The target is an HTH HARE-type domain-containing protein from Candidatus Edwardsbacteria, possibly just one domain of it.

Target sequence: MEIVRKAPAALNLLWKEGFFKKDKSIAEVETVLHEKGYNFGSATRKALERTKFLMQKGERGNRRFIQKHPYVEIKNEKHK

Starting antibody Fv, numbered sequentially along each chain: VH: QVQLQESGPGLVAPSQSLSITCTVSGFSLTDYNVNWVRQPPGKGLEWLGMIYFNGREGYNSALKSRLSISKDNSKSQVFLKMNSLHTDDTARYYCAREGSVRFGYWGQGTTLTVSS VL: DIVLTQSPASLSASVGETVTITCRASGNVLQSLAWYQQKQGKSPQLLVYYADNLADGVPSRFSGSGSGTQYSLKINSLQPDDFGSYYCQHSRKTPWTFGGGTKLEIK

The two are predicted to dock like this:
């Protein structure tokens, strides 16, 4: 299923697409998600700050986010 | 298996309205966005608009006043309506499924000729 | 609206050659750029999404690159099946405009 339901899953999708190969602001993330049909409100900022595959750059109020490494598919060990 | 198929009237007179239907199978319209693209004979691709999984719509700004996109999720159908047709609306009209890989699945297209 | 300018508009090349097609955007598209191939009489087919990701089944002799406002599609070692038209498209913000196209013909 292509549709994601929560901000962390949406960020994983953007990571898979290569969106974070270059750093992005919160506003740029919100814009690309809006163009895909999503609006997660404040959950987007929270997900960006907590996501393991991203690192933050810059000052408070001007944070940017970039992938730590290229996309790696994460498999659920319990599912497999 | 993902499929999209366009159907429309073929030939329409100027000033009349167009209605083209995109019938989809192999996926739900509540899970994917659908886009409309046209191509005049011998020319390039022109994005017309889209309908999102949640029913929100987007339109080409130059054509917005003449376009309407809607869908019926239960019938797996997306509809393109265009009013006030001109001869330069003559084109092949495509629908395409949008996903993370952009437009990975296209219909075969249907030709509209606008002629008096 | 963001305008995409493709060059060249047409190109003649021989099998085995390497060609590069460019797409320039009037504003930053944040790598939200795709490339499509269209063979005569057929629907477009996705080649590249998000600037440099190959779609499933696309041969590795195709490659995309670029950032900001400058993007390119490179086709190494042209095969007979590669002749046709190529289009870039952005998805930064609606309208999702296409470039004007590049017709690649056999020399």
């Amino acid at each position: 299923m292509e549709i994601v339901r929560k901000a962390p899953a949406a960020l994983n999708l953007l990571w898979k697409e290569g969106f974070f190969k270059k750093d992005k602001s919160i506003a740029e993330v919100e814009t690309v998600l809006h163009e895909k049909g999503y609006n997660f409100g404040s959950a987007t900022r929270k997900a960006l700050e907590r996501t393991k595959f991203l690192m933050q750059k810059g000052e408070r109020g001007n944070r940017r986010f970039i992938q730590k490494h290229p996309y790696v598919e994460i498999k659920n060990e319990k599912h497999k | 298996q993902v499929q999209l198929q366009e159907s429309g009237p073929g030939l329409v007179a100027p000033s009349q309205s167009l209605s083209i239907t995109c019938t989809v199978s192999g996926f739900s319209l509540t899970d994917y966005n659908v886009n409309w693209v046209r191509q005049p004979p011998g020319k390039g691709l022109e994005w017309l608009g889209m309908i999102y999984f949640n029913g929100r719509e987007g339109y080409n700004s130059a054509l917005k006043s003449r376009l309407s996109i809607s869908k019926d999720n239960s019938k797996s159908q997306v509809f393109l309506k265009m009013n006030s047709l001109h001869t330069d609306d003559t084109a092949r009209y495509y629908c395409a499924r949008e996903g993370s890989v952009r437009f990975g699945y296209w219909g075969q297209g249907t030709t509209l000729t606008v002629s008096s | 609206d963001i305008v995409l300018t493709q060059s060249p508009a047409s190109l003649s090349a021989s099998v085995g050659e390497t060609v590069t097609i460019t797409c320039r955007a009037s504003g930053n598209v944040l790598q939200s750029l795709a490339w499509y191939q269209q063979k005569q009489g057929k629907s477009p087919q996705l080649l590249v999404y998000y600037a440099d990701n190959l779609a499933d089944g696309v041969p590795s002799r195709f490659s995309g690159s670029g950032s900001g406002t400058q993007y390119s599609l490179k086709i190494n070692s042209l095969q007979p099946d590669d002749f046709g038209s190529y289009y870039c498209q952005h998805s930064r913000k609606t309208p999702w405009t296409f470039g004007g196209g590049t017709k690649l013909e056999i020399k």

All structures and binding changes here are computational predictions, not experimental observations.

## Round 1

The first change is light-chain N53→Y in CDR-L2, where the asparagine hydrogen-bonds to the backbone of target E17.

Predicted binding is improved, so this becomes the incumbent. The tyrosine lies against target F19 and K22, hydrogen-bonding to their backbones and to K24. A long aromatic side chain with a polar tip probably suits this loop, which offers both greasy surface and polar partners.

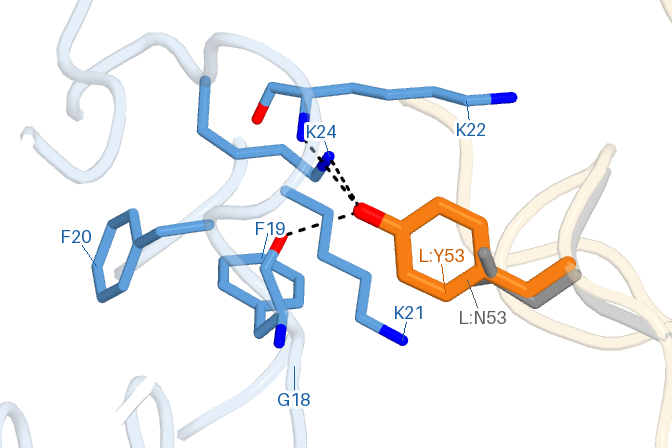
Light-chain N53→Y near target F19, K22 and K24, with the old side chain gray, the new one orange and the target blue. In every panel, a dashed line is a polar contact in that particular model; the text follows the consensus of the predictions, so the two can differ.

## Round 2

Next comes heavy-chain F53→V/R102→N. F53, in CDR-H2, rests on target M1, I3 and Y38, while R102, in CDR-H3, forms a salt bridge with target E35.

The predicted effect is strongly negative, and the variant cannot be placed reliably on the target. Losing the ring or the charge could be responsible, but this round cannot separate them.

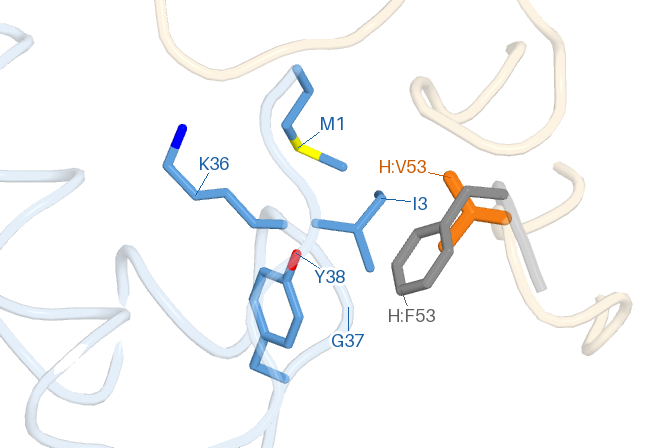
Heavy-chain F53→V, overlaid on the earlier pose beside target M1, I3 and Y38.

## Round 3

Heavy-chain F53→H replaces the same ring that covers target M1, I3 and Y38.

Predicted binding is essentially unchanged, and the incumbent stays. Histidine keeps the Y38 contact and hydrogen-bonds to the target K36 backbone, which may offset losing M1 and I3.

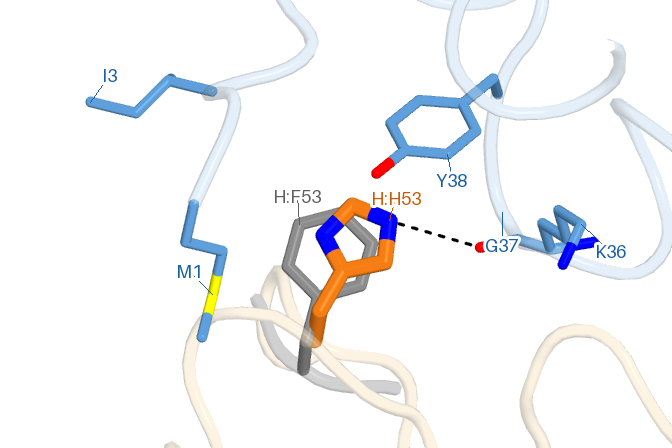
Heavy-chain F53→H with target M1, I3, K36 and Y38.

## Round 4

Light-chain Y50→Q alters a CDR-L2 residue that sits against target F19 and V32.

Here predicted binding is sharply reduced. The pose shifts, with glutamine touching target E17, G18 and F19 and making a backbone hydrogen bond to K21. A flexible polar side chain is probably a poor substitute for a ring on this hydrophobic patch.

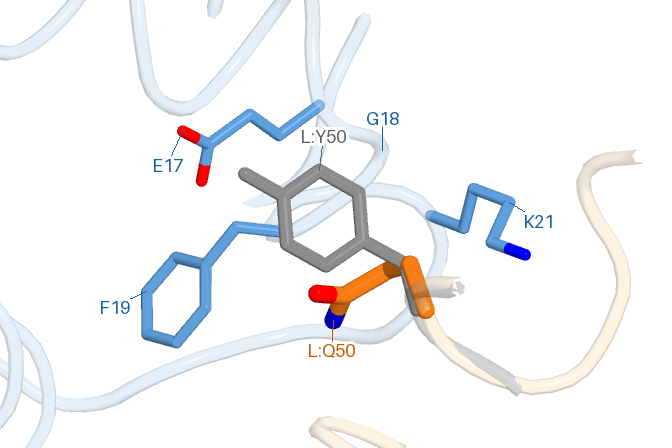
Light-chain Y50→Q near target E17, G18, F19 and K21.

## Round 5

Light-chain Y53→D swaps out the tyrosine engaging target F19, K22 and K24.

The change has a large negative predicted effect. The binder shifts, and aspartate finds no lasting contact. Despite the nearby lysines, a negative charge apparently cannot replace the tyrosine's reach and surface.

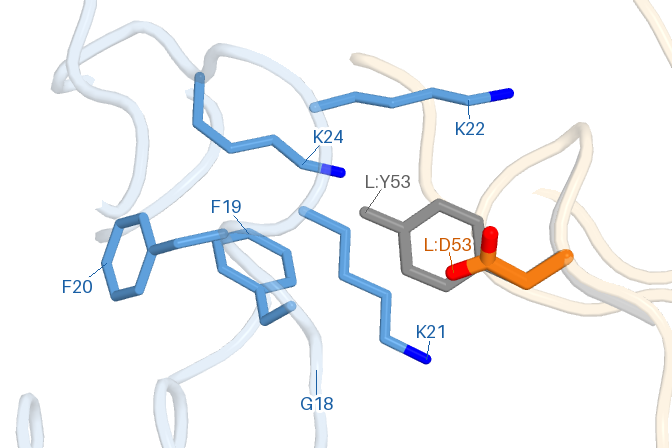
Light-chain Y53→D beside target F19, K22 and K24.

## Round 6

In CDR-L3, light-chain S91→N replaces a serine that touches and hydrogen-bonds to target E35.

Predicted binding is greatly reduced, with no dependable pose to inspect. Asparagine can also donate hydrogen bonds, so its geometry may be the problem, but that is a guess.

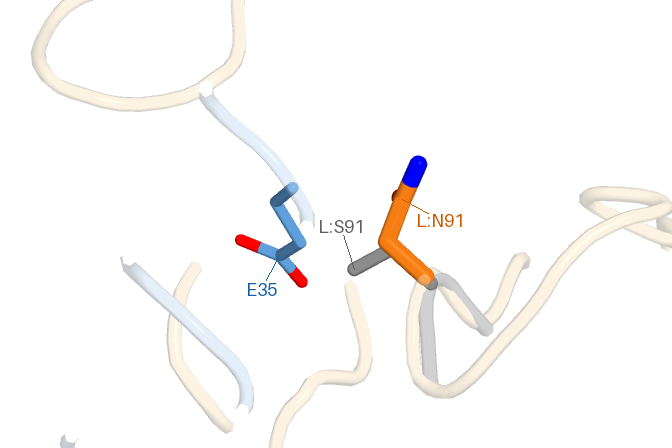
Light-chain S91→N with target E35.

## Round 7

Heavy-chain G99→D adds a side chain in CDR-H3, where the glycine only grazes target M1 and K36.

The predicted effect is heavily negative, and no trustworthy pose emerges. Such slight contacts do not explain this. The loop may need glycine's flexibility, or may not tolerate an acid so near the target's glutamates.

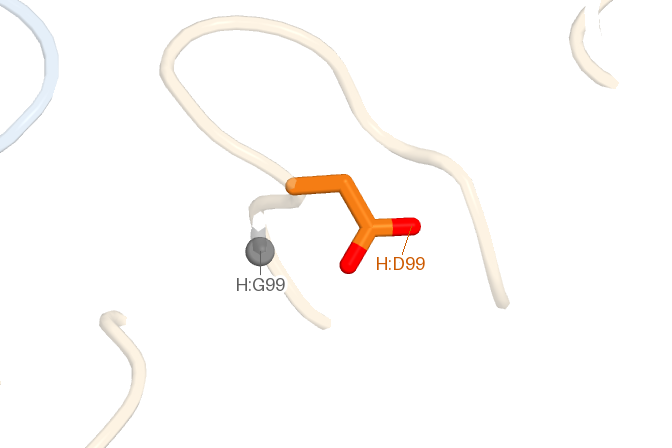
Heavy-chain G99→D overlaid on the earlier pose, with no target residue close enough to draw.

## Round 8

Light-chain Q31→N shortens a CDR-L1 side chain that just brushes target E28.

The predicted effect is positive, making this the new incumbent. Asparagine hydrogen-bonds to E28, although light-chain L30 loses its contact with that residue. The shorter amide probably presents its donor at a better distance from the helix.

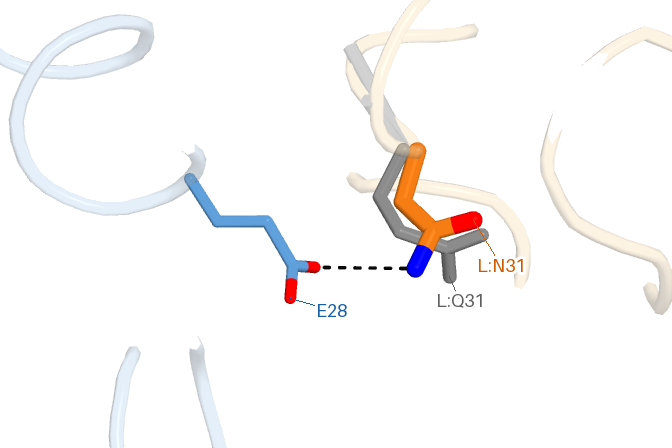
Light-chain Q31→N with target E28.

## Round 9

Next door, light-chain L30→Y enlarges a residue resting on target A27.

Predicted binding is reduced by a wide margin. Yet tyrosine touches both A27 and E28, and light-chain R92 gains a hydrogen bond to target T31. The contacts do not account for the loss, a reminder that a larger interface need not be a better one.

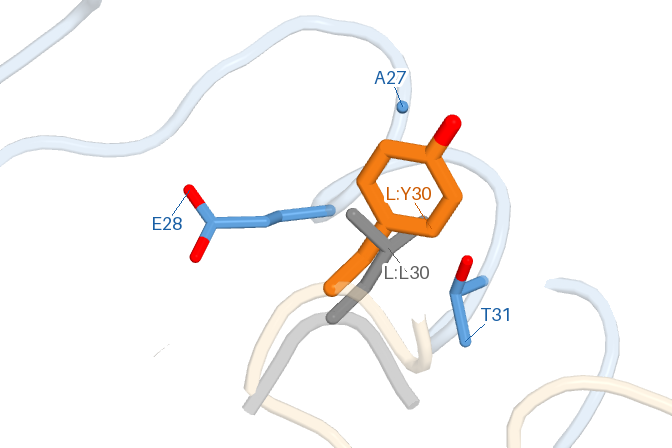
Light-chain L30→Y near target A27, E28 and T31.

## Round 10

Light-chain S91→A removes the hydroxyl that hydrogen-bonds to target E35.

Predicted binding is reduced. Alanine still touches E35 but cannot bond to its carboxylate, which suggests that a well-placed donor matters here.

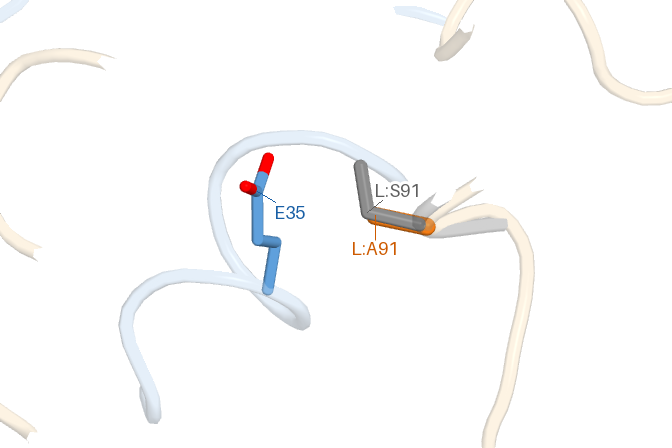
Light-chain S91→A with target E35.

## Round 11

Light-chain Y50→A/D52→Q changes two CDR-L2 residues. Y50 covers target F19 and V32, and D52 forms a salt bridge with target K22.

Together they have a strongly negative predicted effect. In a shifted pose, alanine only skims target K16 and E17, and glutamine has no stable partner. Losing the ring fits round 4, but the missing salt bridge may contribute too.

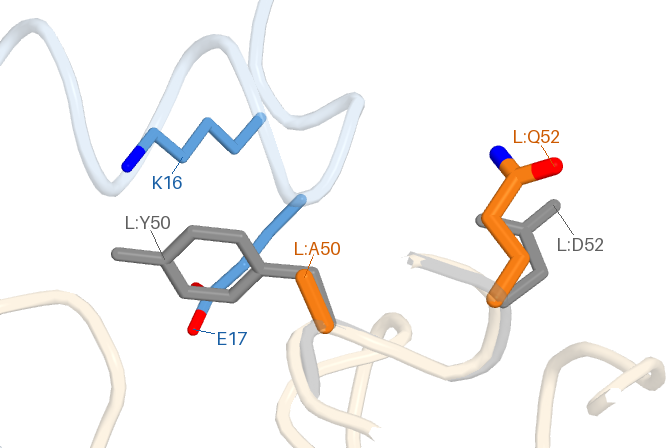
Light-chain Y50→A/D52→Q with target K16 and E17.

## Round 12

This round combines heavy-chain Y52→W/light-chain S91→R. The CDR-H2 tyrosine leans on target K36 and G37, and the serine hydrogen-bonds to target E35.

Predicted binding is improved, and both changes enter the incumbent. Tryptophan lies against G37 and hydrogen-bonds to the E35 backbone, while arginine forms a salt bridge with the E35 side chain. Elsewhere, heavy-chain V101 reaches target E17, and light-chain Y50 bonds to the target E28 backbone.

Engaging both parts of E35 plausibly helps, though neither change is tested alone. Since arginine fits, bulk alone is unlikely to explain round 6.

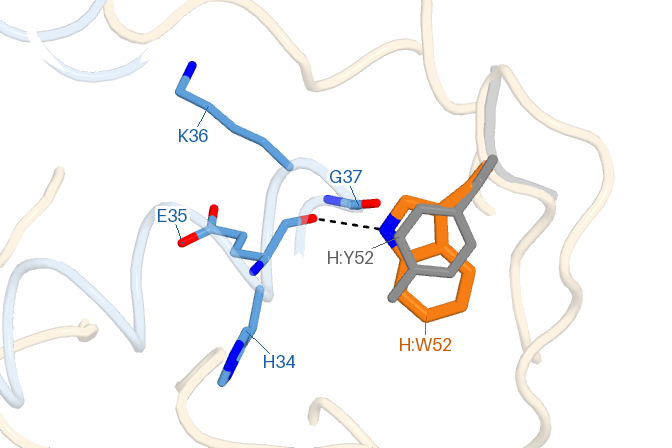
Heavy-chain Y52→W near target H34, E35, K36 and G37.

## Round 13

Light-chain L30→M/Y53→L replaces the leucine on target A27 and the tyrosine on target F19, K22 and K24.

The pair leaves predicted binding much reduced. Methionine touches A27 and E28, while the new leucine touches only target G18. Losing the tyrosine's hydrogen bonds is a likely cause, but round 9 shows that position 30 is sensitive too.

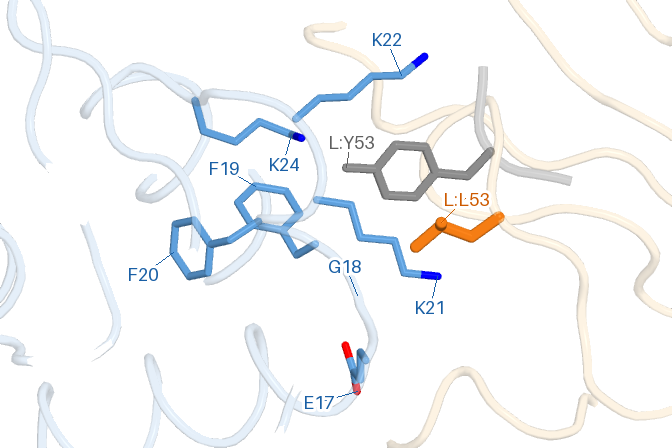
Light-chain Y53→L near target G18, F19, K22 and K24.

## Round 14

Heavy-chain F53→E/light-chain D52→Q alters both ends of the interface. The phenylalanine covers target M1, I3, G37 and Y38, and the aspartate pairs with target K22.

The predicted effect is large and negative. The pose moves, glutamate hardly reaches G37 and Y38, and glutamine holds no steady contact. A charge probably suits this mostly hydrophobic patch poorly, but the broken salt bridge again prevents assigning blame.

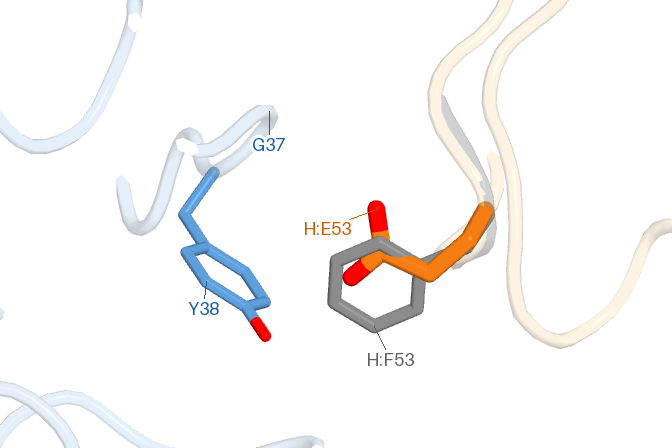
Heavy-chain F53→E with target G37 and Y38.

## Round 15

Light-chain Y50→F removes the hydroxyl from a tyrosine that now contacts target F19, K24 and E28 and hydrogen-bonds to the E28 backbone.

Predicted binding is about unchanged, so the incumbent keeps tyrosine. Phenylalanine settles against target F19 and V32 without that bond. Alongside rounds 4 and 11, this suggests the ring matters more than the hydroxyl.

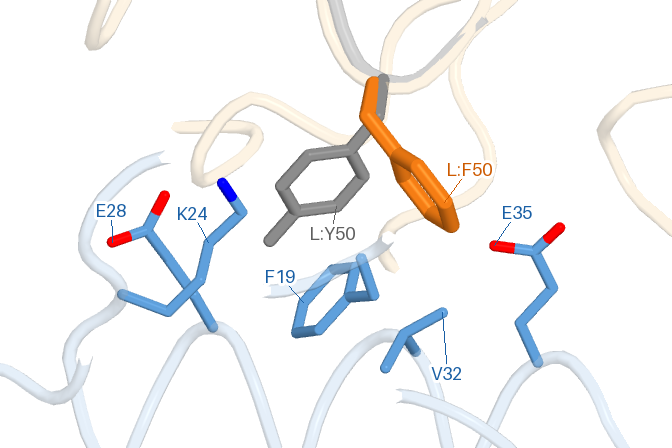
Light-chain Y50→F near target F19, K24, E28 and V32.

## Round 16

The changes are heavy-chain D31→G/light-chain Y53→P. The CDR-H1 aspartate lightly touches target M1 and I3, while the tyrosine holds target F19, K22 and K24.

Predicted binding is severely reduced. Glycine remains a marginal contact, and proline makes no consistent one. Given round 5, the lost tyrosine is the likelier cause, although either change could also disturb its loop.

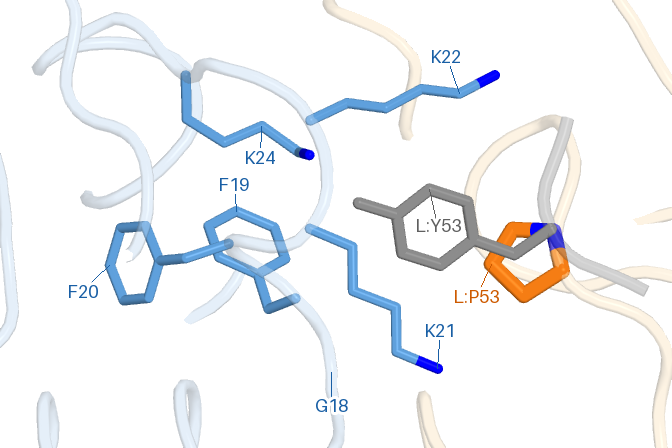
Light-chain Y53→P beside target F19, K22 and K24.

## What the predictions favor

The best design is the round 12 incumbent, carrying heavy-chain Y52→W and light-chain Q31→N/N53→Y/S91→R. Its predicted binding is greatly improved over the start, and its interface is modelled with confidence.

Final sequence: VH: QVQLQESGPGLVAPSQSLSITCTVSGFSLTDYNVNWVRQPPGKGLEWLGMIWFNGREGYNSALKSRLSISKDNSKSQVFLKMNSLHTDDTARYYCAREGSVRFGYWGQGTTLTVSS VL: DIVLTQSPASLSASVGETVTITCRASGNVLNSLAWYQQKQGKSPQLLVYYADYLADGVPSRFSGSGSGTQYSLKINSLQPDDFGSYYCQHRRKTPWTFGGGTKLEIK

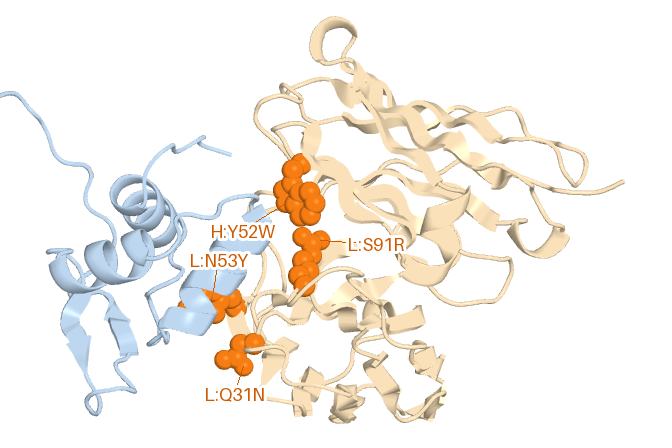
The final complex, with the target pale blue, the binder pale orange and the changed side chains as orange spheres.

On the target's F19–K24 loop, the predictions favor tyrosine at light-chain 53, combining packing with hydrogen bonds, and an aromatic ring, tyrosine or phenylalanine, at light-chain 50. Light-chain D52 pairs with target K22 and seems worth keeping, though it is never changed alone.

Along the target's helix, they favor well-placed donors and positive charge facing the glutamates: light-chain N31 for E28 and light-chain R91 for E35. Arginine is supported only together with heavy-chain W52, which bonds to the E35 backbone. Heavy-chain R102, also seen pairing with E35, is best retained as a precaution.

Around target M1, I3, G37 and Y38, they favor a flat ring at heavy-chain 53, with phenylalanine and histidine performing similarly.

The things to avoid are replacing these rings with non-aromatic side chains, putting alanine or asparagine at light-chain 91, enlarging light-chain L30 to tyrosine, and exchanging heavy-chain G99 for aspartate.